The target is a DUF2760 domain-containing protein, possibly a single domain of it. Its binding site combines helical surface with a loop rich in acidic residues, and the binder is a 76-residue minibinder.

Target sequence: MRIGLAFKAFFRIFSDQGFAQAVEALLAGDGPAEPPPEKPAVDPAAVQILGLLQREGRLVDFLQEDLEGASDAQLGAVVRTTVYEGCRRAFKEYLDLVPVLDSSEGETVTVESGFDASAIRLIGRVEGDPPFQGVLRHPGWRLKTARLPVPPEGSDDSVISPAEVEIQ

Starting binder: GPIDEALERLERMARRLPGLSGEDAERLHRDYMDLLNDVIERYVDDLNRDQADRLFRAFFFGLRARRRIEREARAQ

Predicted starting complex, target first:
């Protein structure tokens, strides 16, 4: 029935200690040990956001270009109508960004006791205890929600944008 | 339409340009950049997404081709 397989297994038992141990485990009813699960090579969220910005605004293409010798006026016109408009559209459609603090830059703000230090960064001469009064230097950004496209099951998780090959 | 026709002309020139050198490359590149600048000037605010993508590619192709031609001229 499977004479060739039997001979290969027989000889491999003598020459491959790992194989012999696996066969012993199978015969004992234990089955082979599972290898550890492999970790993703890259963060799936990073691939998804880069893919979105590349699809809508060609951001990755743009950032890989050398800008030496470009006319500022023509570069600005081309980049505004492709990268800026495309990425802005992607942000509006797929991301919900809001400021951390709803005040204007340069305004005096009060930072209350119990503030989230990961969301509000104090700089300068920080003395005493809250509440603090200070000048808002930047309102910050918070991502409220994201509606990132889910990649097809079984696709290469590291591919931001597929290569395009035209067949003649 | 006229935008698509201009982009098609740029793309045809782009396919020919890598096979050229010396004065022939310099002449075609100059004609390419003249057409590209005209397209930017007249149409950049009126492009659909496909046309904008094609213009983006054409613009950066022109820059890369310039650098190749200058590099080859220095190498003699």
């Amino acid at each position: 029935m499977r004479i060739g397989l039997a001979f290969k297994a027989f000889f491999r038992i003598f020459s491959d200690q790992g194989f012999a141990q696996a066969v012993e485990a199978l015969l004992a009813g234990d089955g082979p040990a599972e290898p550890p699960p492999e970790k993703p090579a890259v963060d799936p969220a990073a691939v998804q956001i880069l893919g979105l910005l590349q699809r809508e605004g060609r951001l990755v293409d743009f950032l890989q270009e050398d800008l030496e010798g470009a006319s500022d006026a023509q570069l600005g016109a081309v980049v505004r109508t492709t990268v800026y408009e495309g990425c802005r559209r992607a942000f509006k459609e797929y991301l919900d960004l809001v400021p951390v603090l709803d005040s204007s830059e340069g305004e005096t703000v009060t930072v209350e006791s119990g503030f989230d230090a990961s969301a509000i960064r104090l700089i300068g001469r920080v003395e005493g205890d809250p509440p603090f009064q200070g000048v808002l230097r930047h309102p910050g950004w918070r991502l409220k929600t994201a509606r990132l496209p889910v990649p097809p099951e079984g696709s290469d998780d590291s591919v931001i944008s597929p290569a395009e090959v035209e067949i003649q | 339409g006229p935008i698509d026709e201009a982009l098609e002309r740029l793309e045809r020139m782009a396919r020919r340009l890598p096979g050229l050198s010396g004065e022939d490359a310099e002449r075609l590149h100059r004609d390419y950049m003249d057409l590209l600048n005209d397209v930017i000037e007249r149409y950049v605010d009126d492009l659909n997404r496909d046309q904008a993508d094609r213009l983006f590619r054409a613009f950066f192709f022109g820059l890369r081709a310039r650098r190749r031609i200058e590099r080859e001229a220095r190498a003699q």

None of these binders has been made or tested, so all structures and binding effects are predictions. Each design is compared with the parent sequence, the best one so far. Mutations are always in the binder, and the residues they contact are the target's.

What does R67Y do in the binder's third helix? Arg67 packs against the target's Asp66, forms a salt bridge with it, and hydrogen-bonds to the backbone of Asp66 and Glu68. The design ranks far lower. Tyrosine keeps the packing and hydrogen bonds but loses the salt bridge, suggesting that positive charge matters beside this acidic loop.

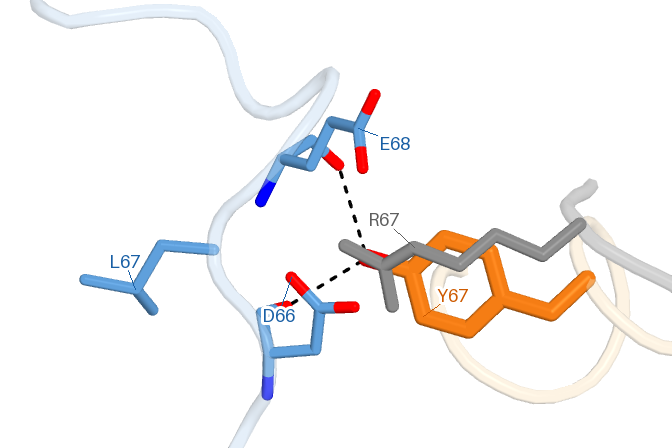
R67Y near target Asp66 and Glu68, with the old side chain gray, the new one orange and target residues blue. In every panel, a dashed line is a polar contact in that particular model; the description keeps to bonds found in a majority of the models.

How do A52D, F56Y and L63V fare together? In the same helix, Ala52 grazes Thr81 and Thr82, Leu63 meets Ala70, and Phe56 lies against Arg58, Asp61, Phe62, Val78, Thr82 and Val83. The calculation strongly disfavors the combination. Asp52 hydrogen-bonds to Thr81 and Tyr56 to the Phe62 backbone, but Tyr56 loses its packing on Phe62 and Val83, and Val63 hardly reaches the target. The polar gains may not repay the lost nonpolar contact.

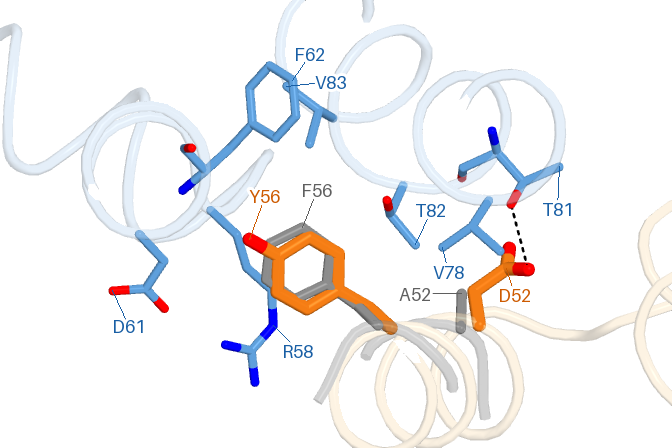
F56Y and A52D with target Phe62, Val78, Thr81 and Thr82.

What follows from the charge reversal R49D? Arg49, early in the third helix, pairs with Glu56 and packs against the like-charged Arg89. The design comes out behind in the prediction. Aspartate only brushes Arg89, and losing the Glu56 salt bridge probably outweighs any relief from repulsion.

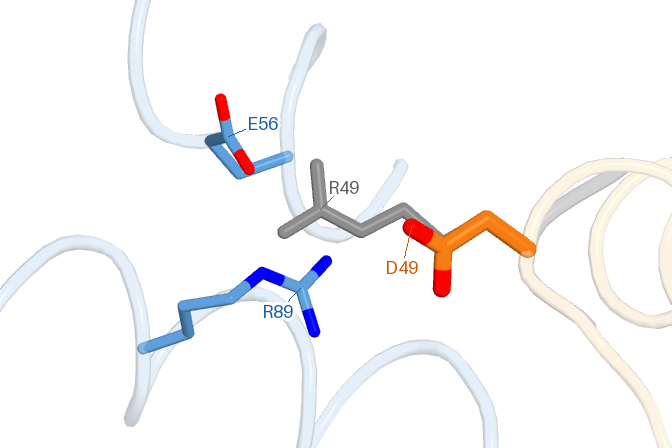
R49D with target Glu56 and Arg89.

What about L55F, also in the third helix? Leu55 rests on Val78. This mutation is expected to enhance affinity and enters the parent sequence. The ring reaches Ala77 as well as Val78, plausibly covering this nonpolar patch more fully. Nearby, binder Ile40 shifts from Val78 to Ala77, and the backbone of binder Ala52 gains a hydrogen bond to Thr82.

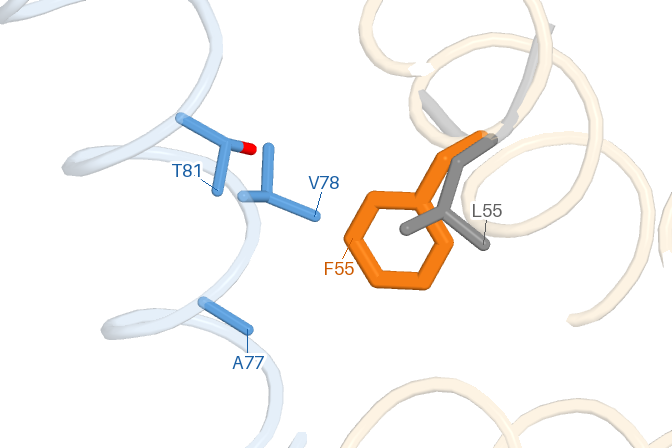
L55F with target Ala77, Val78 and Thr81.

How do D53E, F56M and F59L change that helix's fit? Asp53 skims Arg58 and Thr82; Phe56 contacts Arg58, Asp61, Phe62, Val78 and Thr82; Phe59 touches Ala70, Gln74 and Val78. The design ranks higher, and all three mutations are kept. Glu53 packs on Arg58, Met56 preserves the ring's contacts, and Leu59 retains only Gln74, while binder Arg67 gains a salt bridge to Glu65. Flexible side chains may seat the helix better, though no single mutation can be credited.

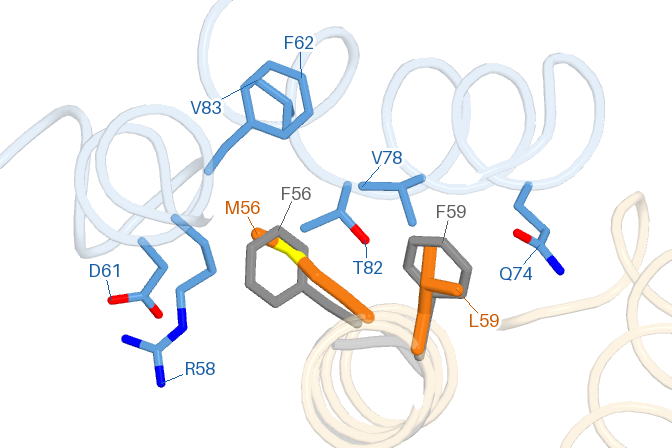
F56M and F59L with target Arg58, Phe62, Gln74 and Val78.

Does E70A matter? Binder Glu70, farther along the helix, has no steady contact with the target. The ranking is essentially unchanged, and the parent sequence stays. Alanine makes no lasting contact either, as expected for a position outside the interface.

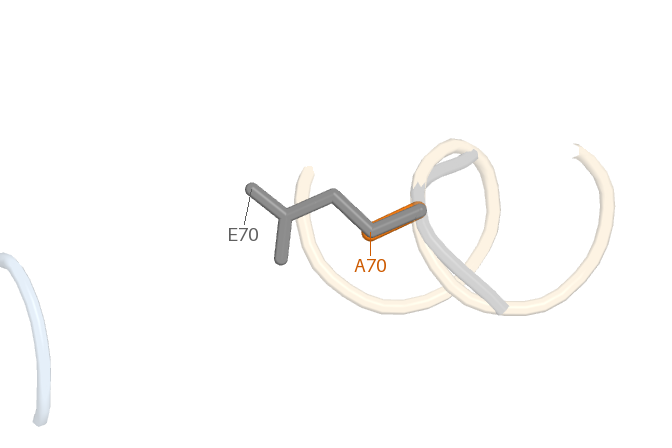
E70A, with no target residue close enough to draw.

What is the effect of R66P? Binder Arg66, within the third helix, only grazes Gly69. The design falls far behind in the prediction. Proline has no steady contact, and neighboring Arg67 loses its salt bridge to Glu65. Lacking a backbone amide hydrogen, proline probably distorts the helix.

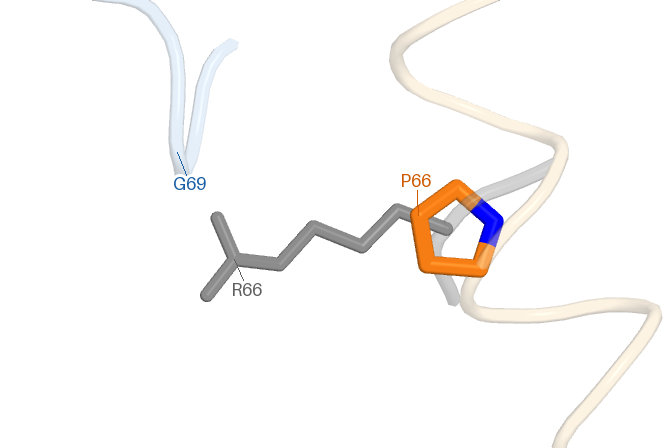
R66P with target Gly69.

Where do N37D, L47F and R57Q lead? Asn37 in the second helix hydrogen-bonds to Gln74, and Leu47 in the following loop brushes Thr81. Arg57 in the third helix pairs with Glu164 but sits near the positive Arg58. The calculation favors this design, which becomes the parent sequence. Asp37 keeps the hydrogen bond, Phe47 packs on Thr81, and Gln57 makes no steady contact. Added packing, reduced repulsion or both could be responsible.

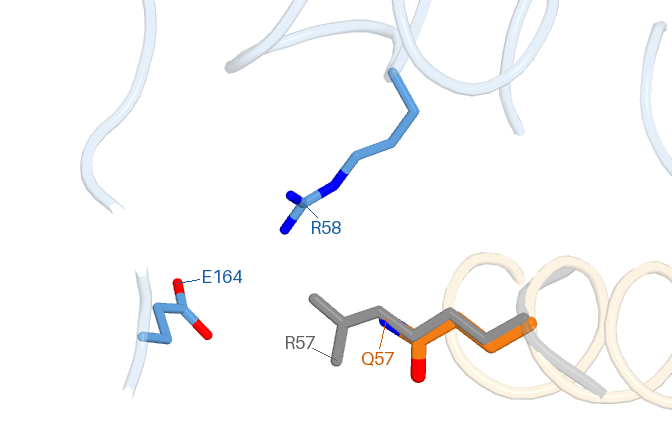
R57Q with target Arg58 and Glu164.

What happens with L36F in the second helix? Leu36 leans on Gln74. The design ranks about level and is not adopted. Phenylalanine touches the same residue, and small gains and losses elsewhere seem to cancel.

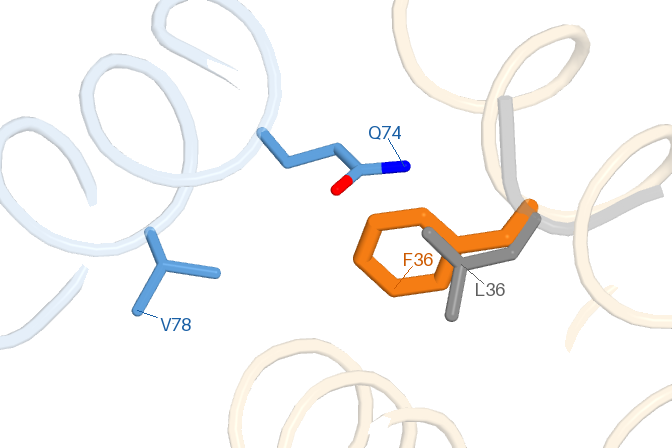
L36F with target Gln74 and Val78.

How does the interface respond to D37N, I40V and F60R? Asp37 hydrogen-bonds to Gln74, Ile40 packs on Gln74 and Ala77, and Phe60, in the third helix, lies against Phe62, Glu65 and Leu67. Predicted affinity drops sharply. Asn37 and Val40 keep those contacts, with Val40 adding Ala73. Arg60 forms salt bridges to Asp61 and Glu65 but leaves Phe62 and Leu67. Uncovering that hydrophobic pair is a plausible cause, though it is not isolated here.

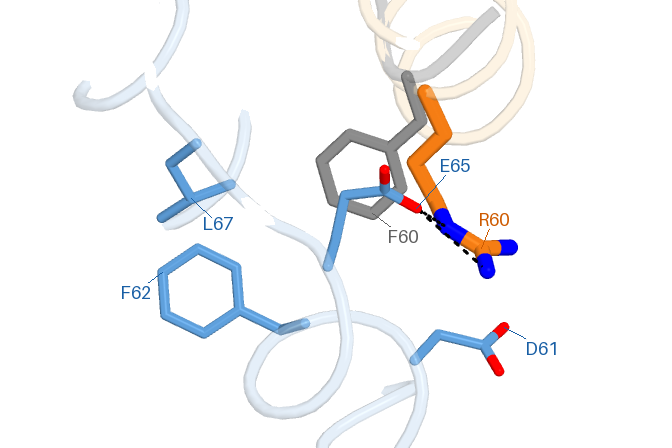
F60R with target Asp61, Phe62, Glu65 and Leu67.

What does L59N bring? Leu59 packs on Gln74. The design is strongly disfavored by the calculation. Asn59 hydrogen-bonds to Gln74 and touches Val78, but binder Leu36 and Asp37 both lose Gln74. The amide may disturb those contacts and be costly to bury beside a valine.

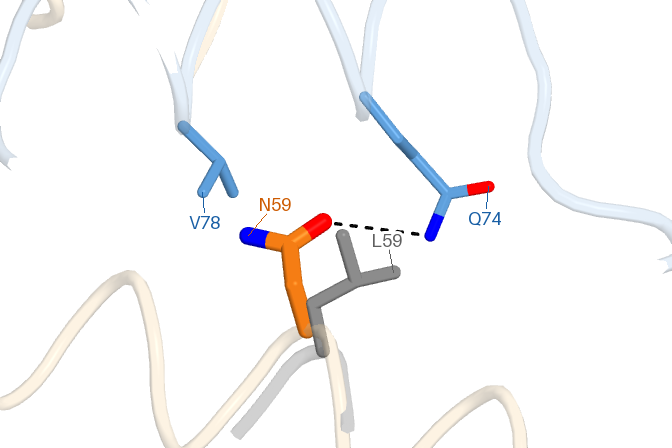
L59N with target Gln74 and Val78.

What comes of D45G, F55L and R67G? Asp45, in the binder's loop, pairs with Arg80; Phe55 covers Ala77 and Val78; Arg67 bridges to Glu65 and Asp66. The design ranks much lower. Neither glycine holds a contact, and Leu55 reaches only Val78. The lost salt bridges and packing probably add up, in keeping with the single mutations at 55 and 67.

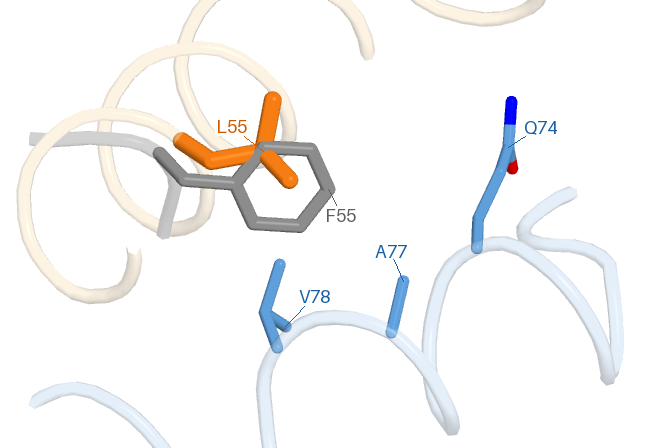
F55L with target Gln74, Ala77 and Val78.

What do L59P, F60L and R64E do to the third helix? Leu59 meets Gln74, Phe60 touches Phe62, Glu65 and Leu67, and Arg64 pairs with Glu65. This design comes out far behind, and the prediction cannot place it reliably on the target. With no contacts to read, a proline in mid-helix and a negative charge facing Glu65 are only suspects.

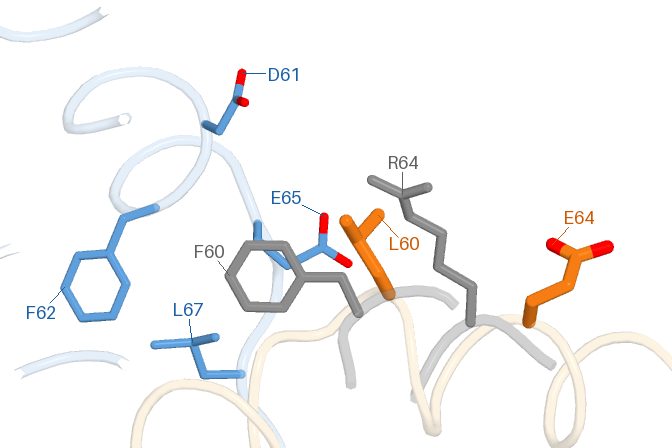
F60L and R64E, laid onto the parent's pose, with target Phe62, Glu65 and Leu67.

How do R49Y, A52T and R66E compare? Arg49 contacts Glu56, Arg89 and the Arg55 backbone; Ala52 packs on Thr81 and bonds through its backbone to Thr82; Arg66 hydrogen-bonds to the Glu68 backbone. The set is expected to reduce affinity greatly. Thr52 preserves alanine's contacts, but Tyr49 keeps only the Arg55 bond and binder Glu66 has no steady partner. Removing positive charge near acidic target residues is the likely cost.

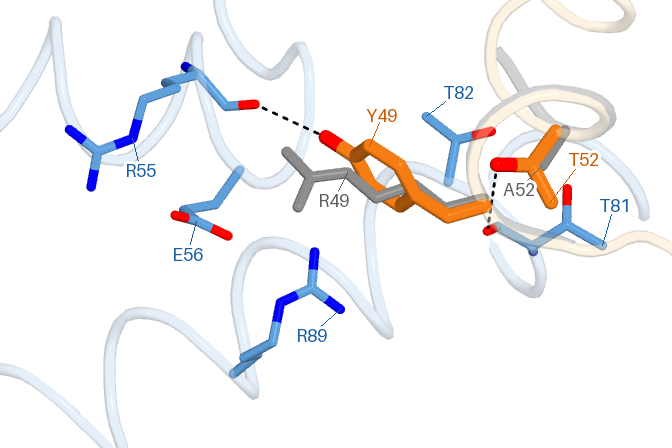
R49Y and A52T with target Arg55, Glu56, Thr81, Thr82 and Arg89.

What results from I40L, V44F and R66Y? Ile40 touches Gln74 and Ala77, Val44 in the loop rests on Ala77, and Arg66 bonds to the Glu68 backbone. The design ranks lower. Leu40 trades Ala77 for Ala73, Phe44 extends to Arg80 and Thr81, and Tyr66 loses contact. Binder Phe47 and Phe55 lose Thr81 and Ala77 respectively, so the new ring may be crowding them.

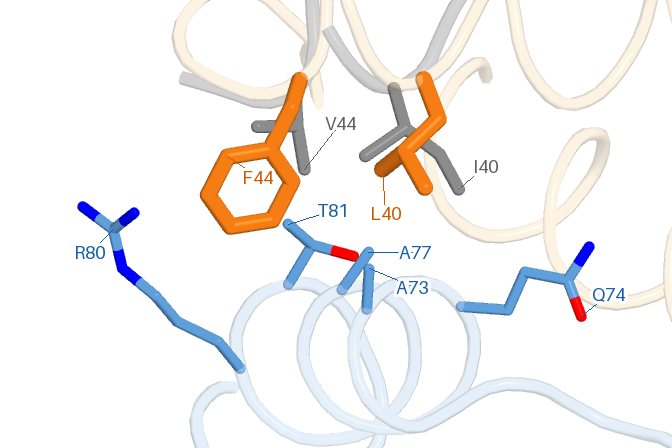
I40L and V44F with target Ala73, Gln74, Ala77, Arg80 and Thr81.

What difference does L59T make? Leu59 sits against Gln74. The calculation shows no clear preference, so leucine stays. Threonine packs on Val78 instead. Its methyl group may supply nonpolar contact that asparagine cannot, so polarity alone does not rule out a residue here.

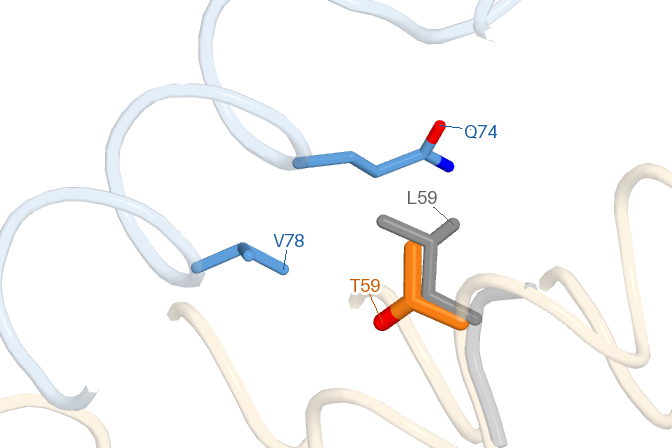
L59T with target Gln74 and Val78.

How do the aromatic mutations I40F, R49F and F60Y fare? Ile40 packs on Gln74 and Ala77, Arg49 engages Arg55, Glu56 and Arg89, and Phe60 meets Phe62, Glu65 and Leu67. The prediction puts the design far behind. Phe40 adds Ala73 and Tyr60 adds Asp61, but Phe49 touches only Thr82, and binder Asp45 loses Arg80. The extra packing apparently cannot replace the salt bridges to Glu56 and Arg80.

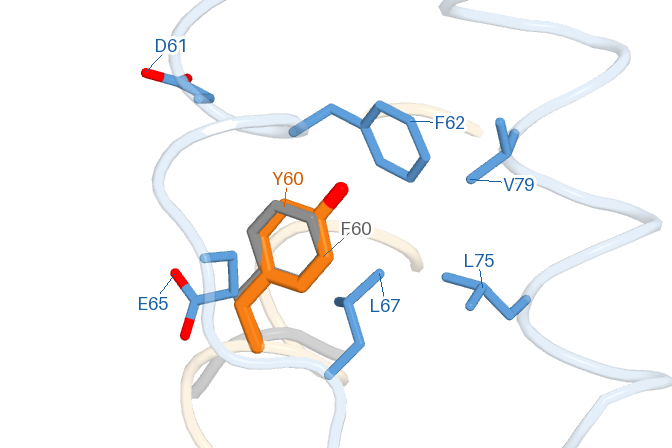
F60Y with target Asp61, Phe62, Glu65 and Leu67.

The best design carries N37D, L47F, D53E, L55F, F56M, R57Q and F59L. It ranks far above the starting binder, and its predicted interface is confident.

Final binder: GPIDEALERLERMARRLPGLSGEDAERLHRDYMDLLDDVIERYVDDFNRDQAERFMQALFFGLRARRRIEREARAQ

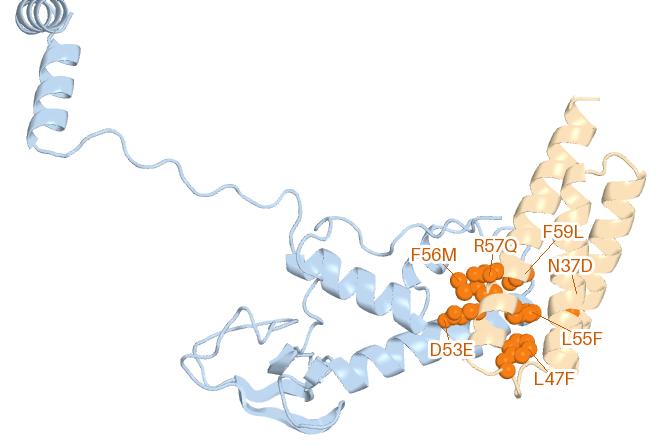
The final complex, with the target pale blue, the binder pale orange and side chains that differ from the start as orange spheres.

The predictions favor a nonpolar center on the binder: Phe55 over the target's Ala77 and Val78, Met56 against Phe62 and Val78, and Phe60 against Phe62 and Leu67. Binder Ile40, Val44 and Phe47 extend this packing along Ala77 and Thr81, while Leu36, Asp37 and Leu59 surround Gln74. Position 36 also accepts phenylalanine, and 59 threonine.

Around that center, they favor complementary charges. Binder Arg49 pairs with the target's Glu56, Arg64 with Glu65, Arg67 with Glu65 and Asp66, Asp45 with Arg80, and Glu53 with Arg58. Single mutations support Arg49, Phe55 and Arg67 most directly; the case for the others rests on combined changes and modelled contacts.

The calculations argue against removing the arginines at 49 and 67, placing proline in the third helix, or using asparagine at 59. Less certainly, they disfavor giving up hydrophobic packing at 56 or 60 for polar contacts, and adding bulk at 40 or 44.